# A nanobody against an archaeal glyceraldehyde-3-phosphate dehydrogenase

A leucine on one of the target's strands offered a hydrophobic foothold, touched by two loops of the starting nanobody. The target was glyceraldehyde-3-phosphate dehydrogenase from Euryarchaeota, possibly just one domain of it. All structures and binding effects described here were computed, and none was measured.

Target sequence: MLSVGVNGYGTIGKRVADAVVAQPDMELVGVAKTRPNYEAERAVKNGYPLYAAIEERAEKFDAAGIELAGLVEELVDEADVMVDATPSGIGAENKSLYDEYDTPALYQGGEDADLVDTSFNAVSYTHL

Starting nanobody: QVQLQESGGGLVQAGGSLRLSCAASGTTLIGNISGWYRQAPGKERELVASILSPAITSYADSVKGRFTISRDNAKNTVYLQMNSLKPEDTAVYYCAVILLPRKEGRSYYSYWGQGTQVTVSS

Backbone model:
């Protein structure tokens, strides 16, 4: 059973999360958002554990009545693999987070715009 | 022992197409990340495309809309369909597999093929 975390829950992040739960060999740990908007509400309504991507904003989710499962660092720490569906231009910053926890990732780019995949996955050289 | 065998490279005119194949043995591609990297002379190796499942793929911006990654699970083979090729696509293309960890530990391993040359003439 592969544990999958999704960073971002716009159009692309929702499609990815739905695809994960449809796979019999995968389990969705949860999804992460930076703001308590309608996309965050939709994730919770769909039964997906929701993580705050920015710790300083976690209180805003509570004020909006949106239940959090934790912070994005906890999602990354629990997942076997991350799928990054955040907007273009922030994948490099998120890569540093994933590397800190040695969690491999795939990068989808942003949501609802021309996606820019400028990310690079962490890759170890093959042992000989 | 994990082994990756690339094929399908060669010389092609700009605007043409090639299909790269990477047959894997010693591991399954299902449940792992597989994909393609490339390296042109004097440049750093870059990710071209990767696949976790048919619905979860990733592409470099420079190849989006022209290249398609796919996987045949029965043949344990990953493919890269390259259309509308440009001279700047000229490189050695490497197949890679990342063996994903499972709940126990954080170690993961990557395996690389020997590479296949793609040359796009103008």
């Amino acid at each position: 059973m592969l544990s999958v975390g999704v960073n971002g829950y716009g159009t692309i992040g929702k499609r990815v999360a739905d695809a994960v739960v449809a796979q019999p060999d995968m389990e969705l740990v949860g999804v992460a958002k930076t703001r308590p908007n309608y996309e965050a509400e939709r994730a919770v309504k769909n039964g997906y554990p929701l993580y705050a991507a920015i710790e300083e904003r976690a209180e805003k989710f509570d004020a909006a009545g949106i239940e959090l499962a934790g912070l994005v660092e906890e999602l990354v720490d629990e997942a076997d693999v991350m799928v990054d569906a955040t907007p273009s231009g922030i994948g490099a910053e998120n890569k540093s987070l994933y590397d800190e926890y040695d969690t491999p990732a795939l990068y989808q780019g942003g949501e609802d715009a021309d996606l820019v995949d400028t990310s690079f996955n962490a890759v170890s050289y093959t042992h000989l | 022992q994990v082994q990756l065998q690339e094929s399908g490279g060669g010389l092609v005119q700009a605007g043409g197409s090639l299909r790269l194949s990477c047959a894997a043995s010693g591991t399954t591609l299902i449940g792992n990340i597989s994909g393609w990297y490339r390296q042109a002379p004097g440049k750093e190796r870059e990710l071209v495309a990767s696949i976790l499942s048919p619905a979860i793929t990733s592409y470099a911006d420079s190849v989006k809309g022209r290249f398609t990654i796919s996987r045949d699970n029965a043949k344990n083979t990953v493919y890269l369909q390259m259309n509308s090729l440009k001279p700047e696509d000229t490189a050695v293309y490497y197949c890679a597999v990342i063996l994903l960890p499972r709940k126990e530990g954080r170690s993961y391993y990557s395996y690389w093929g020997q590479g296949t040359q793609v040359t796009v003439s103008s």

Numbering runs sequentially along each chain, without an antibody scheme. That leucine was target L106, contacted by binder I33 in CDR1 and L52 in CDR2. In CDR3, binder L100 lay against target L2, V81 and P104. Each mutant was built on the current lead, initially this nanobody, and compared with it.

## The CDR3 loop and the CDR1 edge

With E104D+R106A in CDR3, the binder was expected to bind far less tightly. Binder R106 had formed a salt bridge with target D77 and hydrogen bonds to T103 and the backbone of D77 and A79. Alanine, which has no polar side chain, only grazed target D102, and the binder moved. Position 104 had no steady contact either way, but its share of the loss could not be separated.

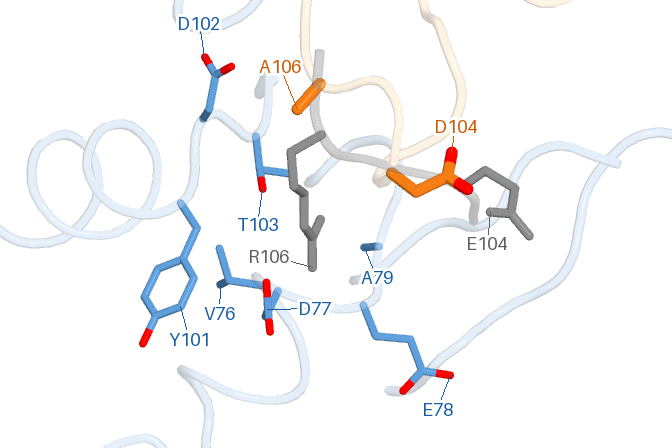
R106A+E104D near target D77, A79 and T103, with old side chains in gray, new ones in orange and target residues in blue. In every panel, a dashed line is a polar contact in that particular model; the text counts only contacts that most of the models share.

For G31N+P101L, predicted affinity increased, and this mutant became the current lead. In CDR1, glycine had only brushed target L2, whereas asparagine rested against it and hydrogen-bonded to the backbone of D25. That added grip plausibly helped, since CDR3 position 101 stayed marginal to target D80. As the binder resettled, its S53 gained a hydrogen bond to target Q23 and its R106 lost the one to T103.

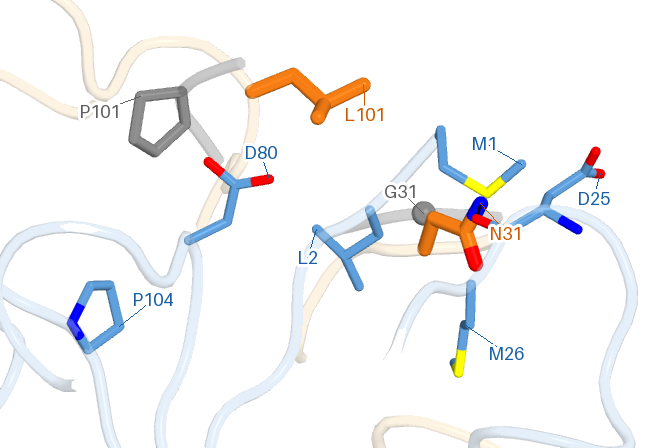
G31N+P101L beside target L2, D25 and D80.

When I56V+I98V+K103R was introduced, the predicted verdict was impairment. In CDR2, the shorter valine at 56 kept target V83 but lost V16, while CDR3 position 98 traded target F120 for L115. Binder K103 had hydrogen-bonded to target T103 and the backbone of V76 and D77. Arginine kept the charge but no steady contact, suggesting that shape mattered too. The binder shifted, losing the hydrogen bonds from its N31 and S53.

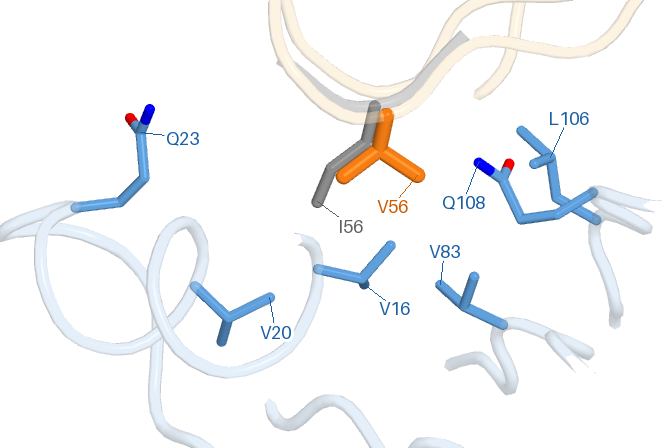
I56V among target V16, V83 and L106.

With I30R+E104P+R106G, tighter binding was expected, and the mutant took over as the current lead. Arginine gave the previously idle CDR1 position 30 a salt bridge to target D25. Glycine at 106 gave up contacts with target Y101 and D102, so arginine there was evidently dispensable in this setting. Proline at 104 made no steady contact, though it and the glycine may have reshaped CDR3. In the new pose, binder N31 reached target Q23 in place of binder S53, and binder R102 lay against target L2 and D80.

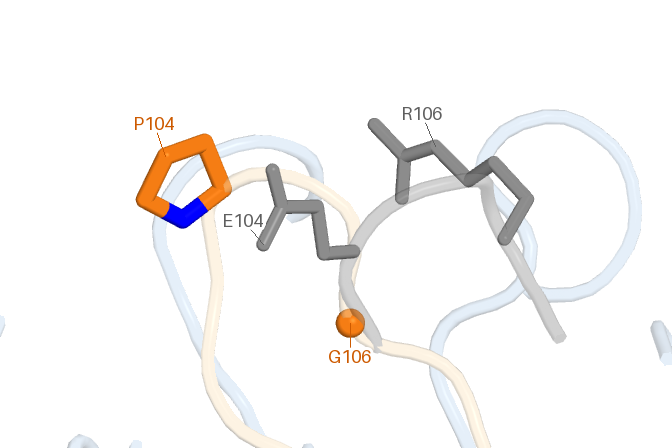
R106G+E104P, with the earlier binder overlaid on the new pose and no target residue near enough to draw.

For S34P+P104D+G106A, predicted affinity fell sharply, and the binder could not be placed reliably. None of the replaced residues had steadily touched the target, so contacts did not explain this. Conformation might have: proline removes a backbone hydrogen-bond donor at 34, and the aspartate and alanine pair in CDR3 had also fared badly in the first mutant.

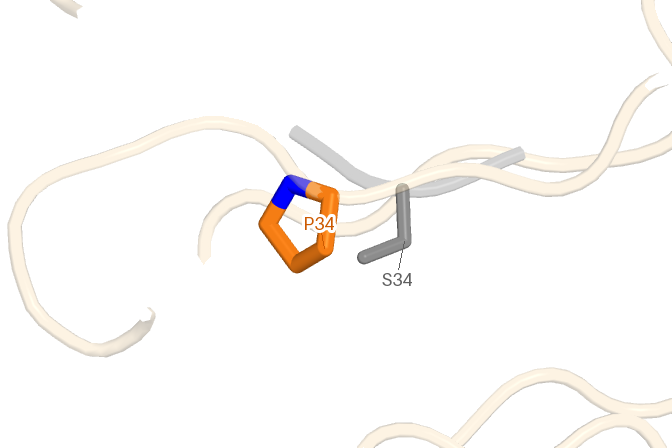
S34P, with no target residue within drawing range.

## CDR2 and the target's strands

Introducing L52N+S107P+Y109W gave a verdict of severe predicted impairment, again without a dependable pose. Binder L52 had rested on target M26, a nonpolar partner poorly suited to asparagine. In CDR3, S107 had only skimmed target D102 and P104, and Y109 had skimmed T126. Proline's rigidity or tryptophan's bulk could also have been responsible.

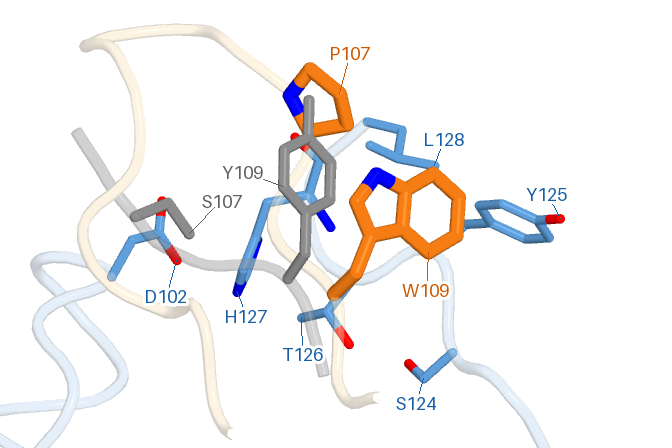
Y109W+S107P overlaid on the current lead's pose, near target D102, Y125 and T126.

With L52I+T57N+I98P, the binder was expected to bind much less tightly, and its placement was uncertain. Isoleucine kept position 52 hydrophobic but branched closer to the backbone. Binder T57 had bonded to target Q108 through its backbone, which asparagine could in principle also do. Binder I98 had no steady contact in this lead, but proline may have distorted the strand entering CDR3.

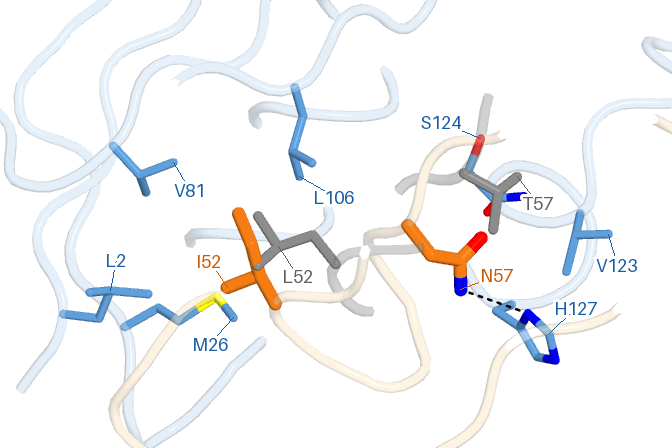
L52I+T57N near target M26, V81 and L106.

For S58F+Y109N, predicted affinity decreased greatly. Binder S58 had touched target L106 and hydrogen-bonded to the backbone of Y107. Phenylalanine leaned on target Y107 instead, while asparagine at 109 remained peripheral. The binder moved, losing hydrogen bonds from its N31 to target Q23 and D25 and from its A55 backbone to target R15. The large ring may have forced that displacement.

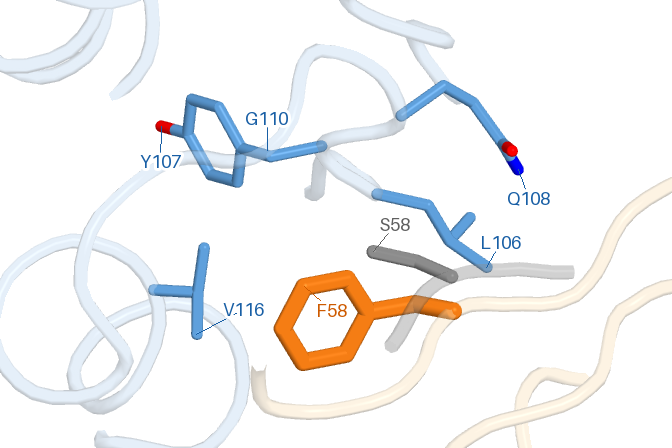
S58F beside target L106, Y107 and Q108.

## Polar and nonpolar contacts across the loops

When I51L+K103Y was introduced, the predicted verdict was heavy impairment. CDR2 position 51 only grazed target L106 before and after. Binder K103, however, had hydrogen-bonded to target T103, D80 and the backbone of V76, D77 and A79. Lysine's compact, positively charged tip suits such a cluster of backbone oxygens, and tyrosine held none of these contacts. The binder shifted, also losing bonds to target Q23, R15 and M1.

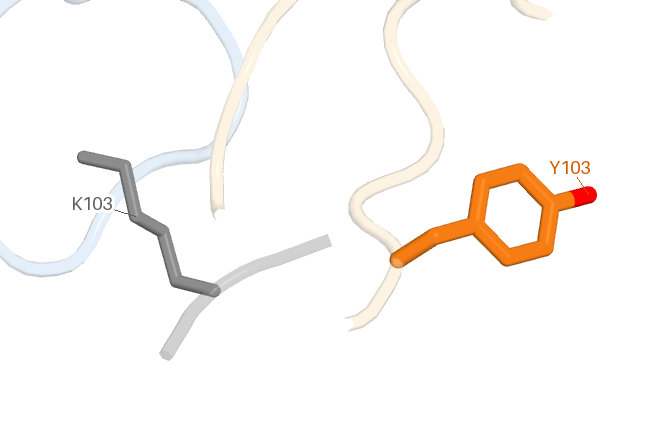
K103Y, with the earlier binder overlaid on the new pose and no target residue close enough to show.

With R30I+N31G+S34P in CDR1, far weaker binding was expected. The two reversions removed the salt bridge to target D25, the hydrogen bonds to Q23 and D25, and most of the contact with L2. Proline at 34 made no steady contact. The pose changed, and binder I56 and L100 came off target V16 and V81, respectively, suggesting that CDR1 had helped position the other loops.

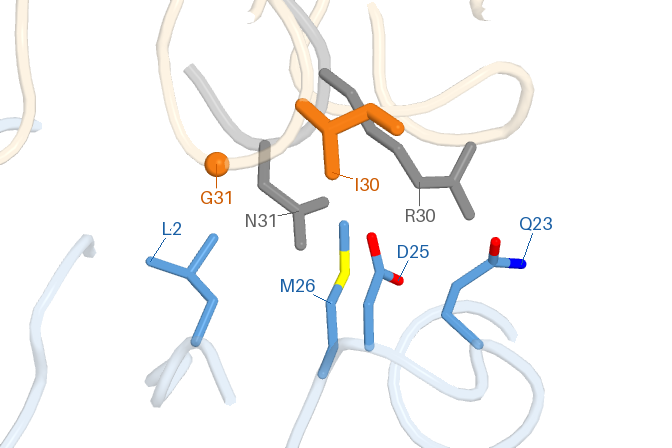
N31G+R30I facing target L2, Q23 and D25.

For S50V+A55I+S58G in CDR2, predicted affinity roughly matched the current lead, which was retained. Valine at 50 made fuller contact with target L106, and isoleucine at 55 exchanged a backbone hydrogen bond to target R15 for packing against R15 and A19. Glycine at 58 lost the bond to target Y107. In the adjusted pose, added nonpolar contact may have offset the missing hydrogen bonds.

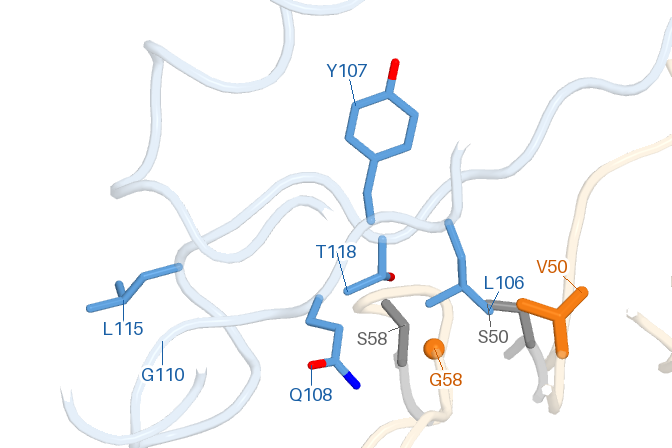
S58G+S50V near target L106 and Y107.

## The base of CDR3 and the loops beside it

Introducing S50I+Y108F+S110N brought a large predicted impairment and no trustworthy pose. Binder S50 had only brushed target L106, Y108 had rested on target P104, and S110 had no steady partner. Phenylalanine preserved the ring at 108, so the earlier contacts offered no clear explanation.

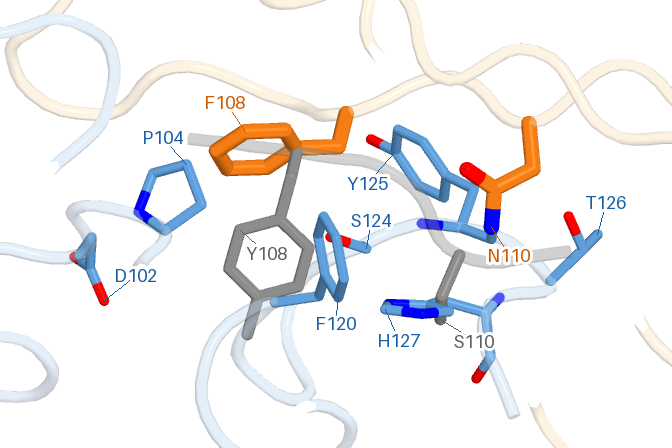
Y108F+S110N near target P104, F120 and T126.

With I51L+S110Y, the binder was expected to bind far less tightly. Tyrosine at 110 gained contacts with target A122 and Y125, position 51 stayed marginal, and binder A55 lost its backbone bond to target R15. Extra contact was therefore no guarantee of improvement. I51L had now appeared in two poor mutants, though never alone.

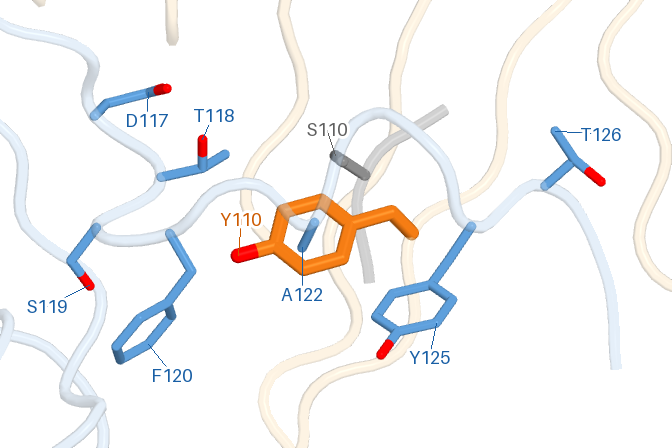
S110Y beside target F120, A122 and Y125.

For S53D+Y109F, predicted affinity was about equal to that of the current lead, which stayed in place. CDR2 position 53 still just reached target Q23 and M26, while position 109 moved its light contact from target T126 to V123 and S124. Both looked peripheral, although binder N31 lost its bond to target Q23 and binder I33 left target L106.

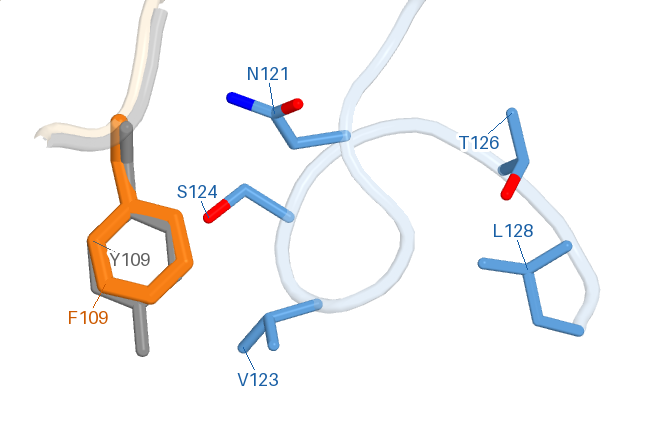
Y109F near target V123, S124 and T126.

## The loops at the target's aspartates

When R30Q+K103S was introduced, the verdict was again a large predicted impairment. Glutamine reduced the salt bridge with target D25 to a hydrogen bond. Serine, short and uncharged, kept none of the lysine's network around target V76 to D80. The binder moved, its L52 gaining target V81 while its N31 and A55 lost hydrogen bonds. Removing either positive charge could have contributed.

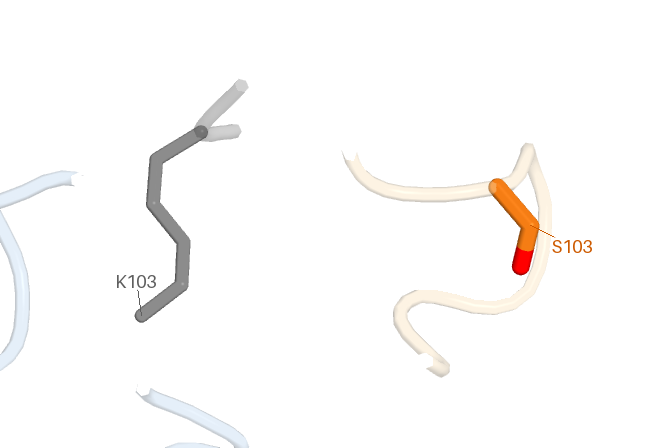
K103S, with the earlier binder overlaid on the new pose and no target residue near enough to appear.

With N31G+L101P+S110A, much weaker binding was expected. Glycine at 31 surrendered the hydrogen bonds to target Q23 and D25 and most of the contact with L2, while position 101 still only skirted target D80. Alanine at 110 gained target F120, and binder S107 and Y108 gained target D102, apparently without compensating. The result fitted an important role for binder N31 without isolating it.

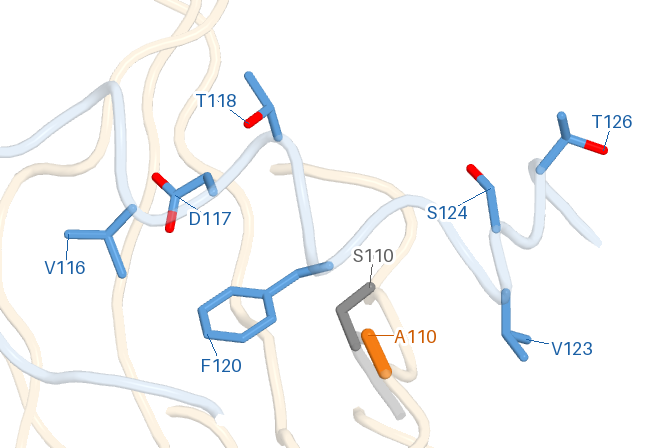
S110A near target F120, V123 and T126.

## The whole interface

The best design carried I30R+G31N+P101L+E104P+R106G. It had a confidently modelled interface and was predicted to bind far better than the starting nanobody.

Final nanobody: QVQLQESGGGLVQAGGSLRLSCAASGTTLRNNISGWYRQAPGKERELVASILSPAITSYADSVKGRFTISRDNAKNTVYLQMNSLKPEDTAVYYCAVILLLRKPGGSYYSYWGQGTQVTVSS

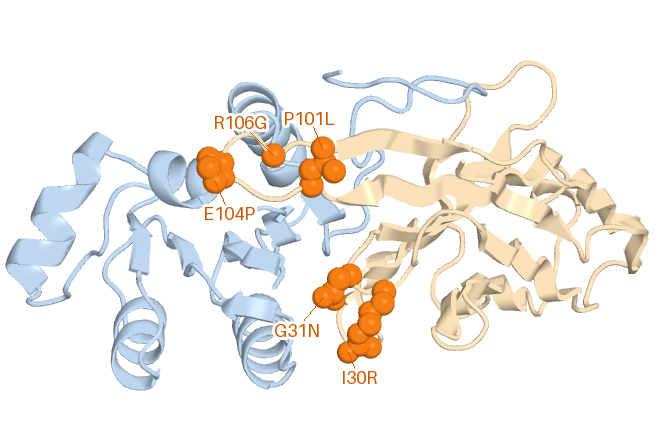
The final complex, with the target in pale blue, the binder in pale orange and side chains that differ from the start as orange spheres.

The predictions favored a hydrophobic center, with binder I33, L52, I56 and L100 covering target L106, M26, V16, V83, L2, V81 and P104, and binder Y108 also resting on P104. Beside it, binder A55, T57 and S58 supplied hydrogen bonds to target R15, Q108 and Y107, although small residues at 58 and extra nonpolar contact at 50 and 55 offered a comparable alternative.

At the polar edges, the predictions favored arginine at binder position 30 for target D25, asparagine at 31 for target Q23 and D25, arginine at 102 for target D80, and lysine at 103 for the target backbone from V76 to A79. Proline at 104 and glycine at 106 accompanied this arrangement without steady contacts of their own.

The predictions argued against replacing binder K103 or L52, returning 31 to glycine, placing a bulky ring at 58 or proline at 34, and pairing aspartate at 104 with alanine at 106. Because every mutant combined mutations, these preferences remain inferences about individual positions.